A tyrosine in a surface loop marks one side of the site on this target, a DUF35 domain-containing protein from Pseudomonadota. Beside it lie strands bearing hydrophobic side chains and the loop that begins the chain. A 90-residue helical minibinder meets this surface mainly through its third and fourth helices.

Target sequence: MHLTSPHITPESAPFWEAANRGQLLLRRCLDTGKAFFYPRDHSPFTGSAATDWIVASGNARLYSFSYSGRANEAYCIAYVTLDEGPTMLSAIQCDDPHRLRIGQRLKVTFASTPNGQKVPVFELSHSG

Starting binder: GGKEKKKIIKLKEEMEKGDEEERVRNAKEMVEIVKENPNVFSYFSADELAEVYLFMIQEHMSGVFKDEKFLEEIEEMERIMFNQLKEMNQ

Folding the sequences together gives this model.
Amino acid sequence: MHLTSPHITPESAPFWEAANRGQLLLRRCLDTGKAFFYPRDHSPFTGSAATDWIVASGNARLYSFSYSGRANEAYCIAYVTLDEGPTMLSAIQCDDPHRLRIGQRLKVTFASTPNGQKVPVFELSHSG
Amino acid sequence: GGKEKKKIIKLKEEMEKGDEEERVRNAKEMVEIVKENPNVFSYFSADELAEVYLFMIQEHMSGVFKDEKFLEEIEEMERIMFNQLKEMNQ
């Protein structure tokens, strides 16, 4: 799976810096207490600028997925529901996509891109 | 069909090379093509579409797209691409 290096802005820089440290950040609406994904300065719930960064657990469940291509070169795209609540569009690193089932536990991992910037993707959790 | 597909691929390539203003301009043009041609993604191979999909998610994450109405349009386009990819794997 080929991932391009992201464009980074001052607004998004904390997210990408955290990704390089192996941390997934979310934005939180201070008015509602709800986390949201695609972090923005303003809450999608209230329109308010009263928002802050939080460190996500990195734990999620597989909500929906689609697999394309052959094993080892396949794109596996996914909607994942983070334990914090938001559903996030992302990709799954998986050797055998036929093993994927809706509801499976996932954890965030970080894939390198050509310029060295890491991006969050997901993998099946090791838990039994 | 295929003309609109080639334009979307070209816009992606221009976004990869562009500054923030170019990225926003090209993404807006991409959204307009999709709105006018809702079946355009059916002309993509699954690999081509997955590449555009993952690229657009990363652009969305970059914070370069700030206007709230435009973000809603980007999110709708992302859903259209995802749903098309699901249909291709059924």

All structures and binding effects described here come from computation, not measurement. Each candidate makes one replacement in the current lead, initially the starting binder, and is compared with it.

## Candidate 1: phenylalanine at 50

The replacement is A to F at position 50, where the helix 3 alanine rests against the target's Y75. Computed binding goes down sharply. No reliable bound arrangement emerges, and the ring probably needs more room than is available.

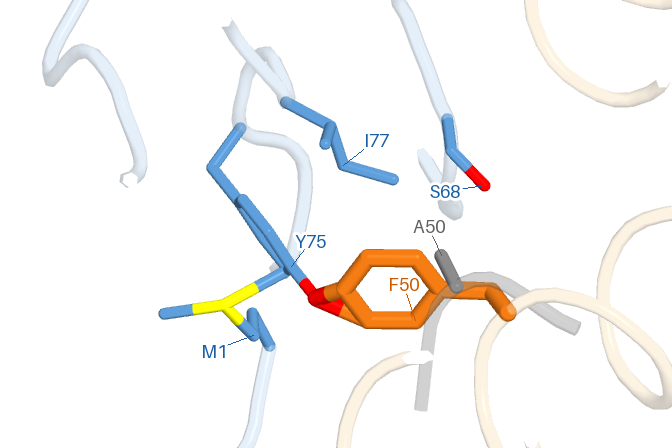
A to F at position 50 near the target's M1, S68, Y75 and I77, with the old side chain gray, the new one orange and target residues blue. These views use one predicted model apiece and draw its polar contacts as dashes; the text goes by what most predictions agree on, which may be fewer bonds.

## Candidate 2: leucine at 50

The same alanine beside the target's Y75 undergoes A to L at position 50. Again computed binding goes down steeply. The complex cannot be modelled with confidence, suggesting that even a nonaromatic side chain can be too bulky here.

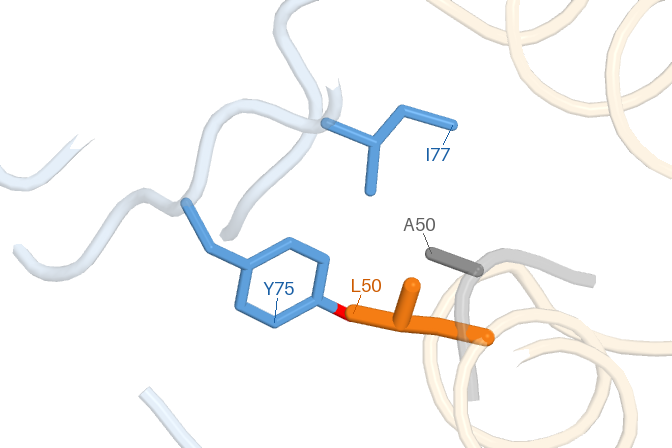
A to L at position 50, with the target's Y75 and I77.

## Candidate 3: methionine at 59

E to M at position 59 removes a helix 3 glutamate that only grazes the target's H7. Computed binding goes down by a wide margin. The binder's placement becomes uncertain, which so faint a contact does not explain.

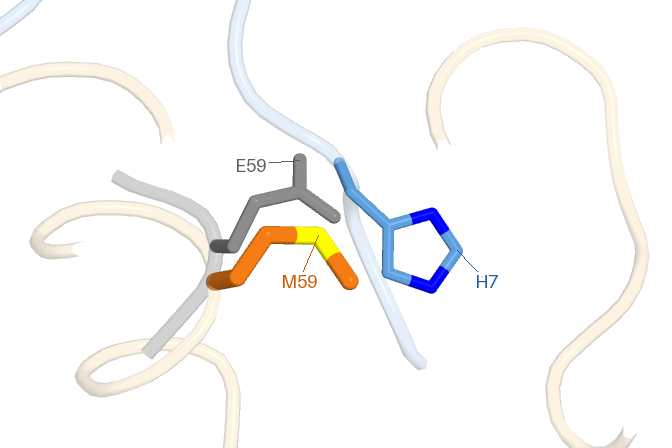
E to M at position 59, beside the target's H7.

## Candidate 4: alanine at 62

S to A at position 62 alters a helix 3 serine that touches the target's H7 and hydrogen-bonds through its backbone to T9 and S12. The result is a large drop in computed binding, with no dependable bound structure. Alanine retains the backbone, so the hydroxyl may suit this polar spot or steady the helix end.

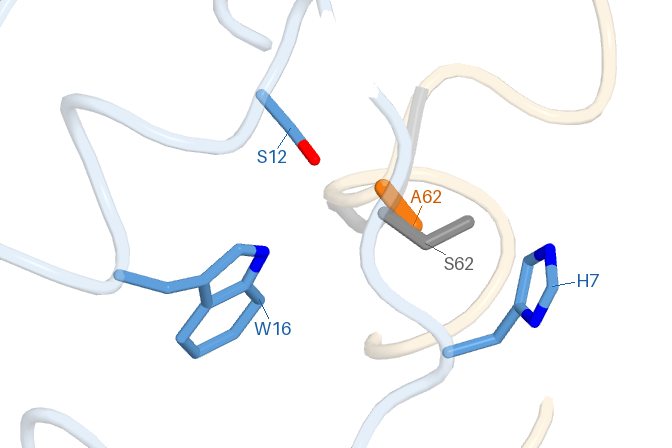
S to A at position 62, with the target's H7, S12 and W16.

## Candidate 5: histidine at 51

In helix 3, E to H at position 51 replaces a glutamate that brushes the target's Y75. Computed binding goes down. Histidine makes equally little contact, and the binder's M61 loses the target's P39. A carboxylate may be the better neighbour for a tyrosine hydroxyl.

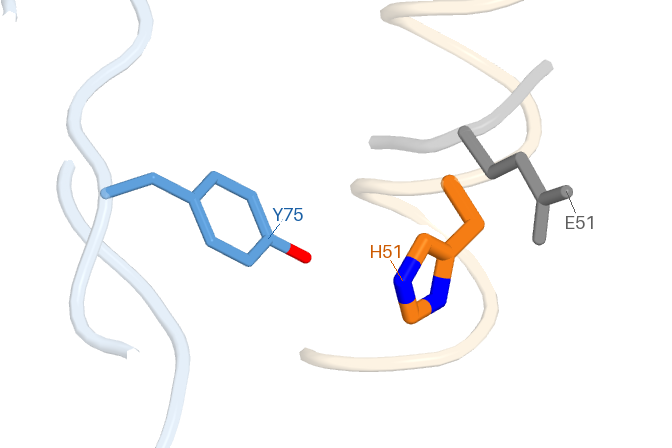
E to H at position 51, near the target's Y75.

## Candidate 6: tyrosine at 55

F to Y at position 55 adds a hydroxyl to a helix 3 ring that scarcely reaches the target's T4. Computed binding goes down heavily. No trustworthy complex results, and the marginal contact offers no explanation.

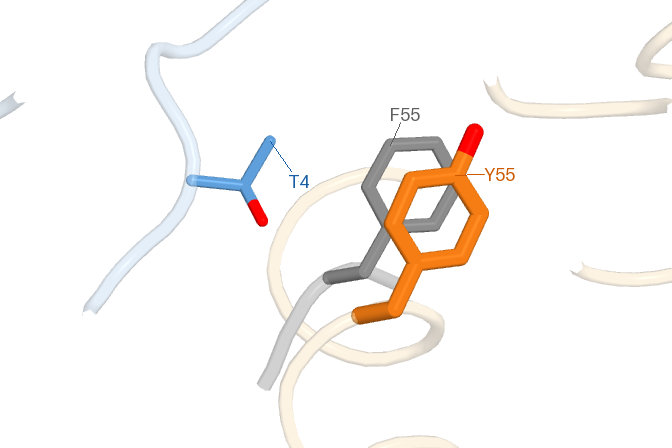
F to Y at position 55, near the target's T4.

## Candidate 7: leucine at 51

With E to L at position 51, the glutamate at the fringe of the target's Y75 becomes hydrophobic. This sends computed binding down and leaves the binding mode unresolved. As with histidine, losing the carboxylate may be the cost.

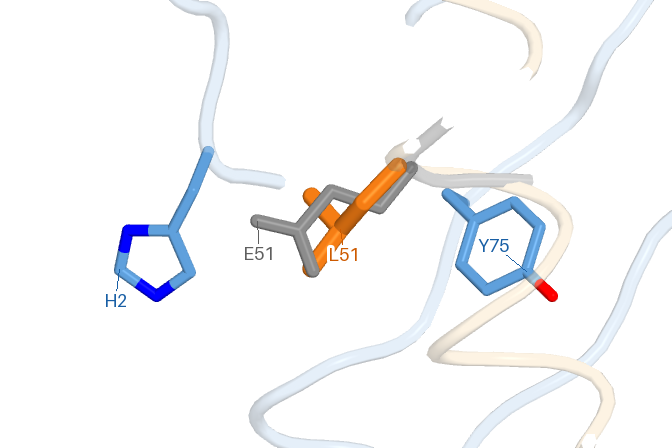
E to L at position 51, with the target's H2 and Y75.

## Candidate 8: lysine at 23

R to K at position 23 exchanges a helix 2 arginine lying against the target's H7. Computed binding goes down, and the docking is uncertain. The charge is preserved, so arginine's flat guanidinium group may be what suits the histidine ring.

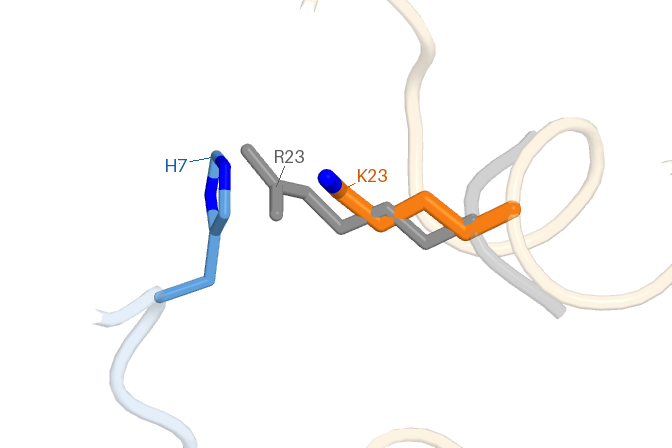
R to K at position 23, beside the target's H7.

## Candidate 9: methionine at 71

L to M at position 71 changes a helix 4 leucine in contact with the target's R40. Computed binding goes up, and this becomes the current lead. Methionine keeps that contact. The binder's E68 gains a salt bridge to R40, Y53 hydrogen-bonds to the backbone of the target's S90, and I57 touches S90, while some packing elsewhere lapses. A more flexible side chain may let the helices settle differently.

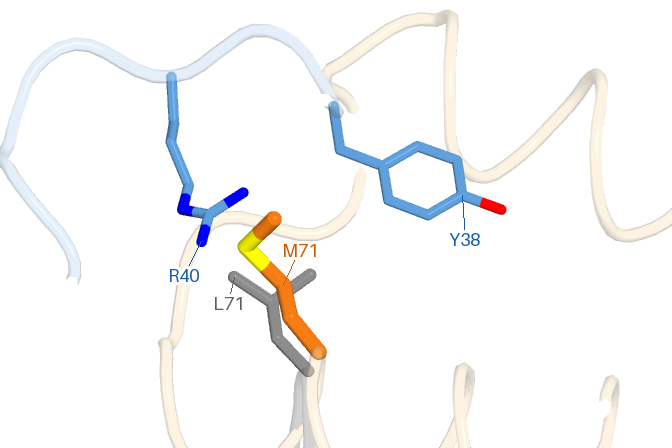
L to M at position 71, with the target's Y38 and R40.

## Candidate 10: phenylalanine at 79

R to F at position 79 replaces a helix 4 arginine that hardly meets the target's Y79 and L89. Up goes computed binding, and the replacement joins M71 in the current lead. The new ring packs against the target's Y79, probably covering this hydrophobic patch better than a charged side chain can.

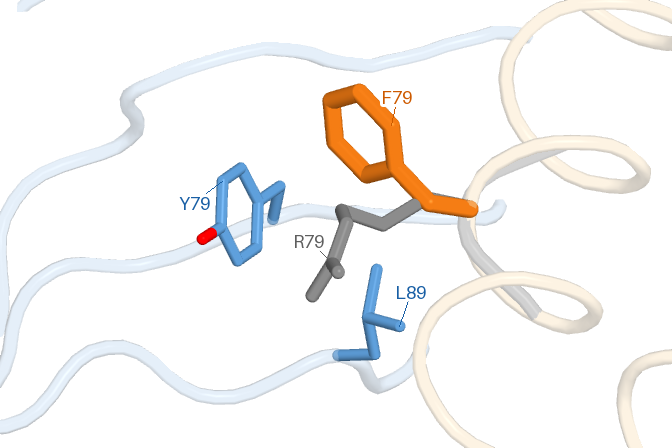
R to F at position 79, with the target's Y79 and L89.

## Candidate 11: leucine at 71

M to L at position 71 restores the original residue against the target's R40. Computed binding holds about level, and the current lead keeps methionine. Leucine also contacts R40, though the binder's I57 leaves the target's S90. Methionine's earlier advantage therefore seems dependent on context, or uncertain.

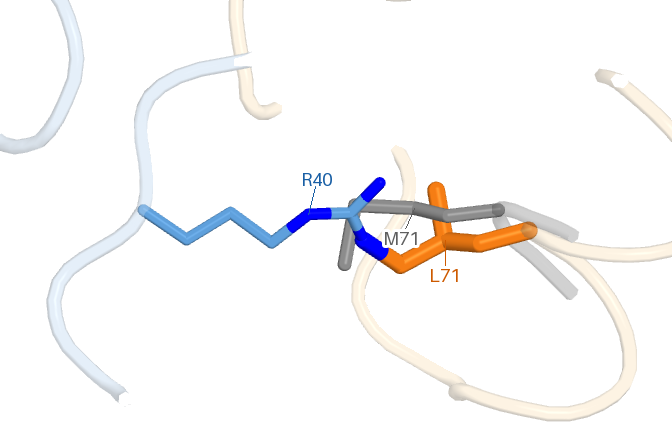
M to L at position 71, beside the target's R40.

## Candidate 12: aspartate at 78

E to D at position 78 shortens a helix 4 glutamate that hydrogen-bonds to the target's Y38. Computed binding goes down drastically. Aspartate only skims the target's Y38 and L89, apparently lacking the reach to keep the bond.

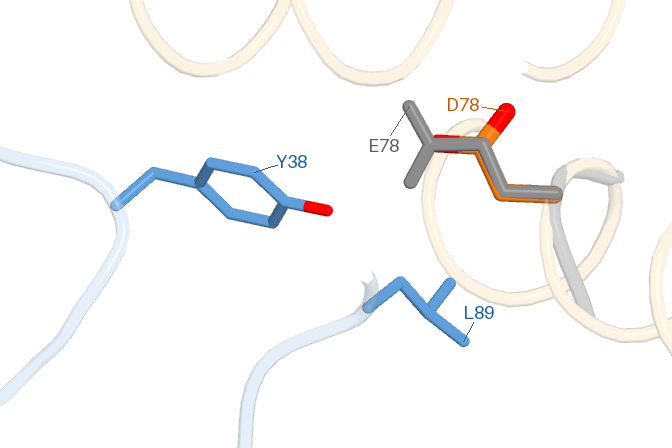
E to D at position 78, with the target's Y38 and L89.

## Candidate 13: alanine at 63

G to A at position 63 adds a methyl group to a loop residue lightly touching the target's T9, S12 and P39. Computed binding is essentially unchanged, so glycine stays. Alanine meets the target's E11, and the binder's S62 hydrogen-bonds to the target's W16, but S62 and the binder's V64 leave the target's H7. Gains and losses plausibly cancel.

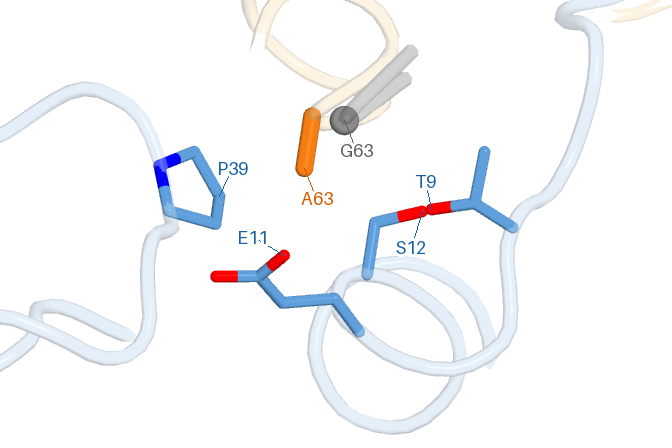
G to A at position 63, among the target's T9, E11, S12 and P39.

## Candidate 14: methionine at 50

A to M at position 50 puts a flexible chain where alanine meets the target's Y75. Computed binding goes far down. Methionine contacts the target's M1 and I77 instead, while the binder's Y53 and I57 lose their hold on the target's S90. The added bulk probably shifts helix 3.

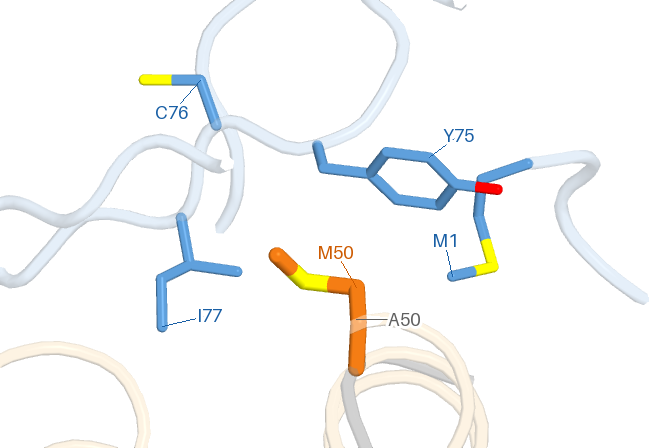
A to M at position 50, with the target's M1, Y75, C76 and I77.

## Candidate 15: histidine at 50

A polar ring takes alanine's place against the target's Y75 in A to H at position 50. The fall in computed binding is severe, and no convincing complex appears. Aromatic, aliphatic and polar replacements all fare poorly, pointing to size as the constraint.

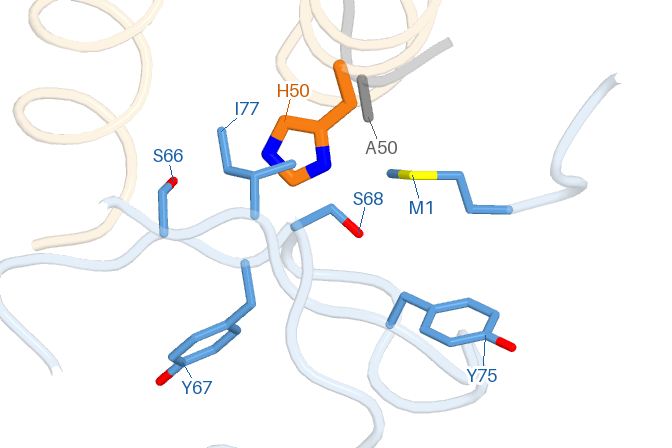
A to H at position 50, near the target's S66, Y67, S68, Y75 and I77.

## Candidate 16: tyrosine at 55 again

F to Y at position 55 now enters a lead carrying M71 and F79, where the phenylalanine still just grazes the target's T4. Computed binding goes down. Tyrosine touches T4 no better, while the binder's V64 loses the target's H7 and the binder's K66 loses its salt bridge to the target's E11. The effect may be indirect, through the binder's own packing.

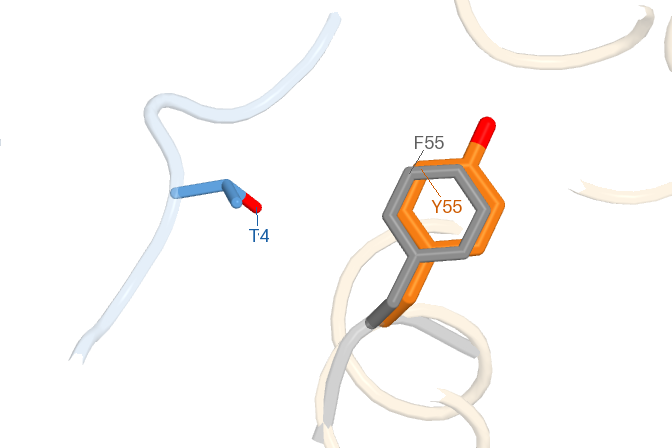
F to Y at position 55, beside the target's T4.

## Candidate 17: phenylalanine at 46

A to F at position 46 enlarges a helix 3 alanine that makes only glancing contact with the target's Y75. Computed binding goes up, making this the current lead. The ring lies against the target's S66, Y67, S68 and Y75. The binder's D47 and E51 also close on Y75, E51 with a hydrogen bond, although the binder's I57 and F82 lose some packing. This position apparently has space for a ring to fill.

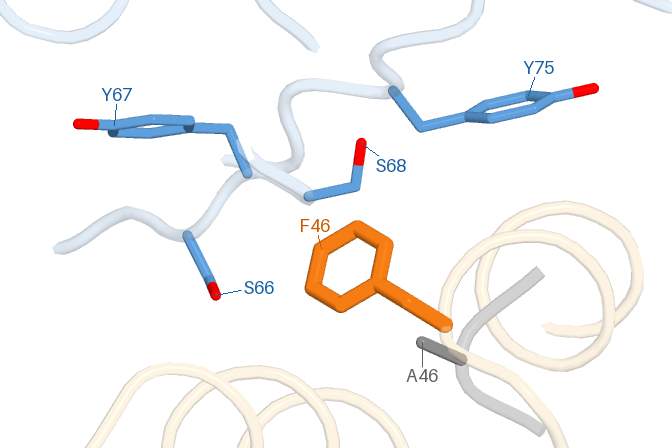
A to F at position 46, with the target's S66, Y67, S68 and Y75.

## Candidate 18: histidine at 53

Y to H at position 53 changes a helix 3 tyrosine that rests on the target's I77 and L89 and hydrogen-bonds to the backbone of A78 and S90. Computed binding goes down steeply. Histidine retains only L89, and the binder's E51 releases the target's Y75. The smaller ring probably cannot both cover the hydrophobic side chains and reach the strand backbone.

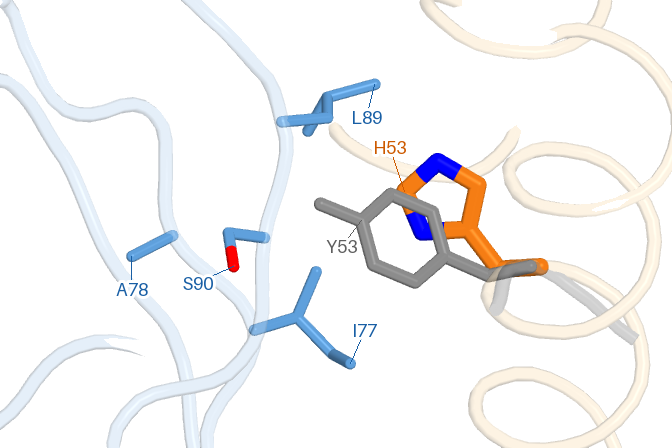
Y to H at position 53, with the target's I77, A78, L89 and S90.

## Candidate 19: threonine at 54

L to T at position 54 replaces a helix 3 leucine nestled against the target's M1, L3 and Y75. A large loss of computed binding follows. Threonine scarcely reaches these residues, and the binder's D47 and E51 part from Y75. A short, polar side chain likely leaves this hydrophobic patch underfilled.

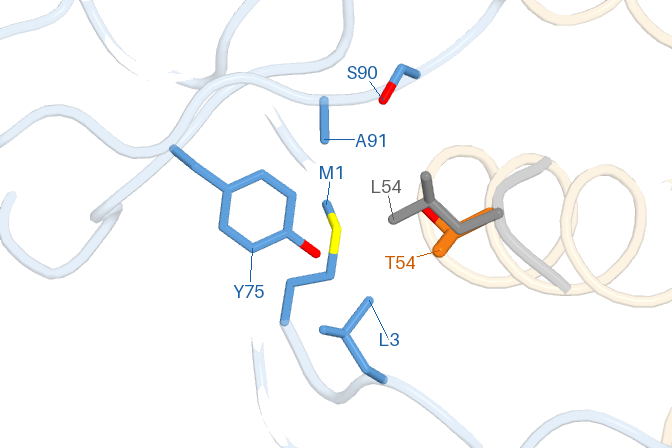
L to T at position 54, near the target's M1, L3 and Y75.

## What the target asks of a binder

Candidate 17 is the best design overall. It carries F46, M71 and F79, and its computed binding is far above that of the starting binder, with a confidently modelled interface.

Final binder: GGKEKKKIIKLKEEMEKGDEEERVRNAKEMVEIVKENPNVFSYFSFDELAEVYLFMIQEHMSGVFKDEKFMEEIEEMEFIMFNQLKEMNQ

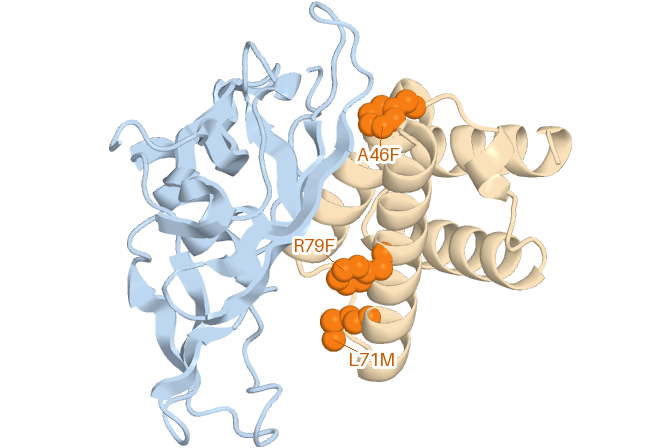
The final complex, with the target pale blue, the binder pale orange and the side chains that differ from the start as orange spheres.

Around the target's Y75, the predictions favor a binder with an aromatic ring at 46, a small alanine at 50, glutamate at 51 and a hydrophobic leucine at 54. On the target's strands, they favor tyrosine at binder position 53, for packing and hydrogen bonds to the backbone, and phenylalanine at 79. The target's Y38 suits a full-length glutamate at binder position 78, its H7 suits arginine at 23 and serine at 62, and its R40 accepts methionine or leucine at 71. The binder's Q58, M61, F82 and N89 also contribute to the modelled interface, but their alternatives are untested.

The predictions argue against adding bulk at binder position 50, shortening the side chains at 53, 54 or 78, and giving up F55 or E59, however little those two touch the target.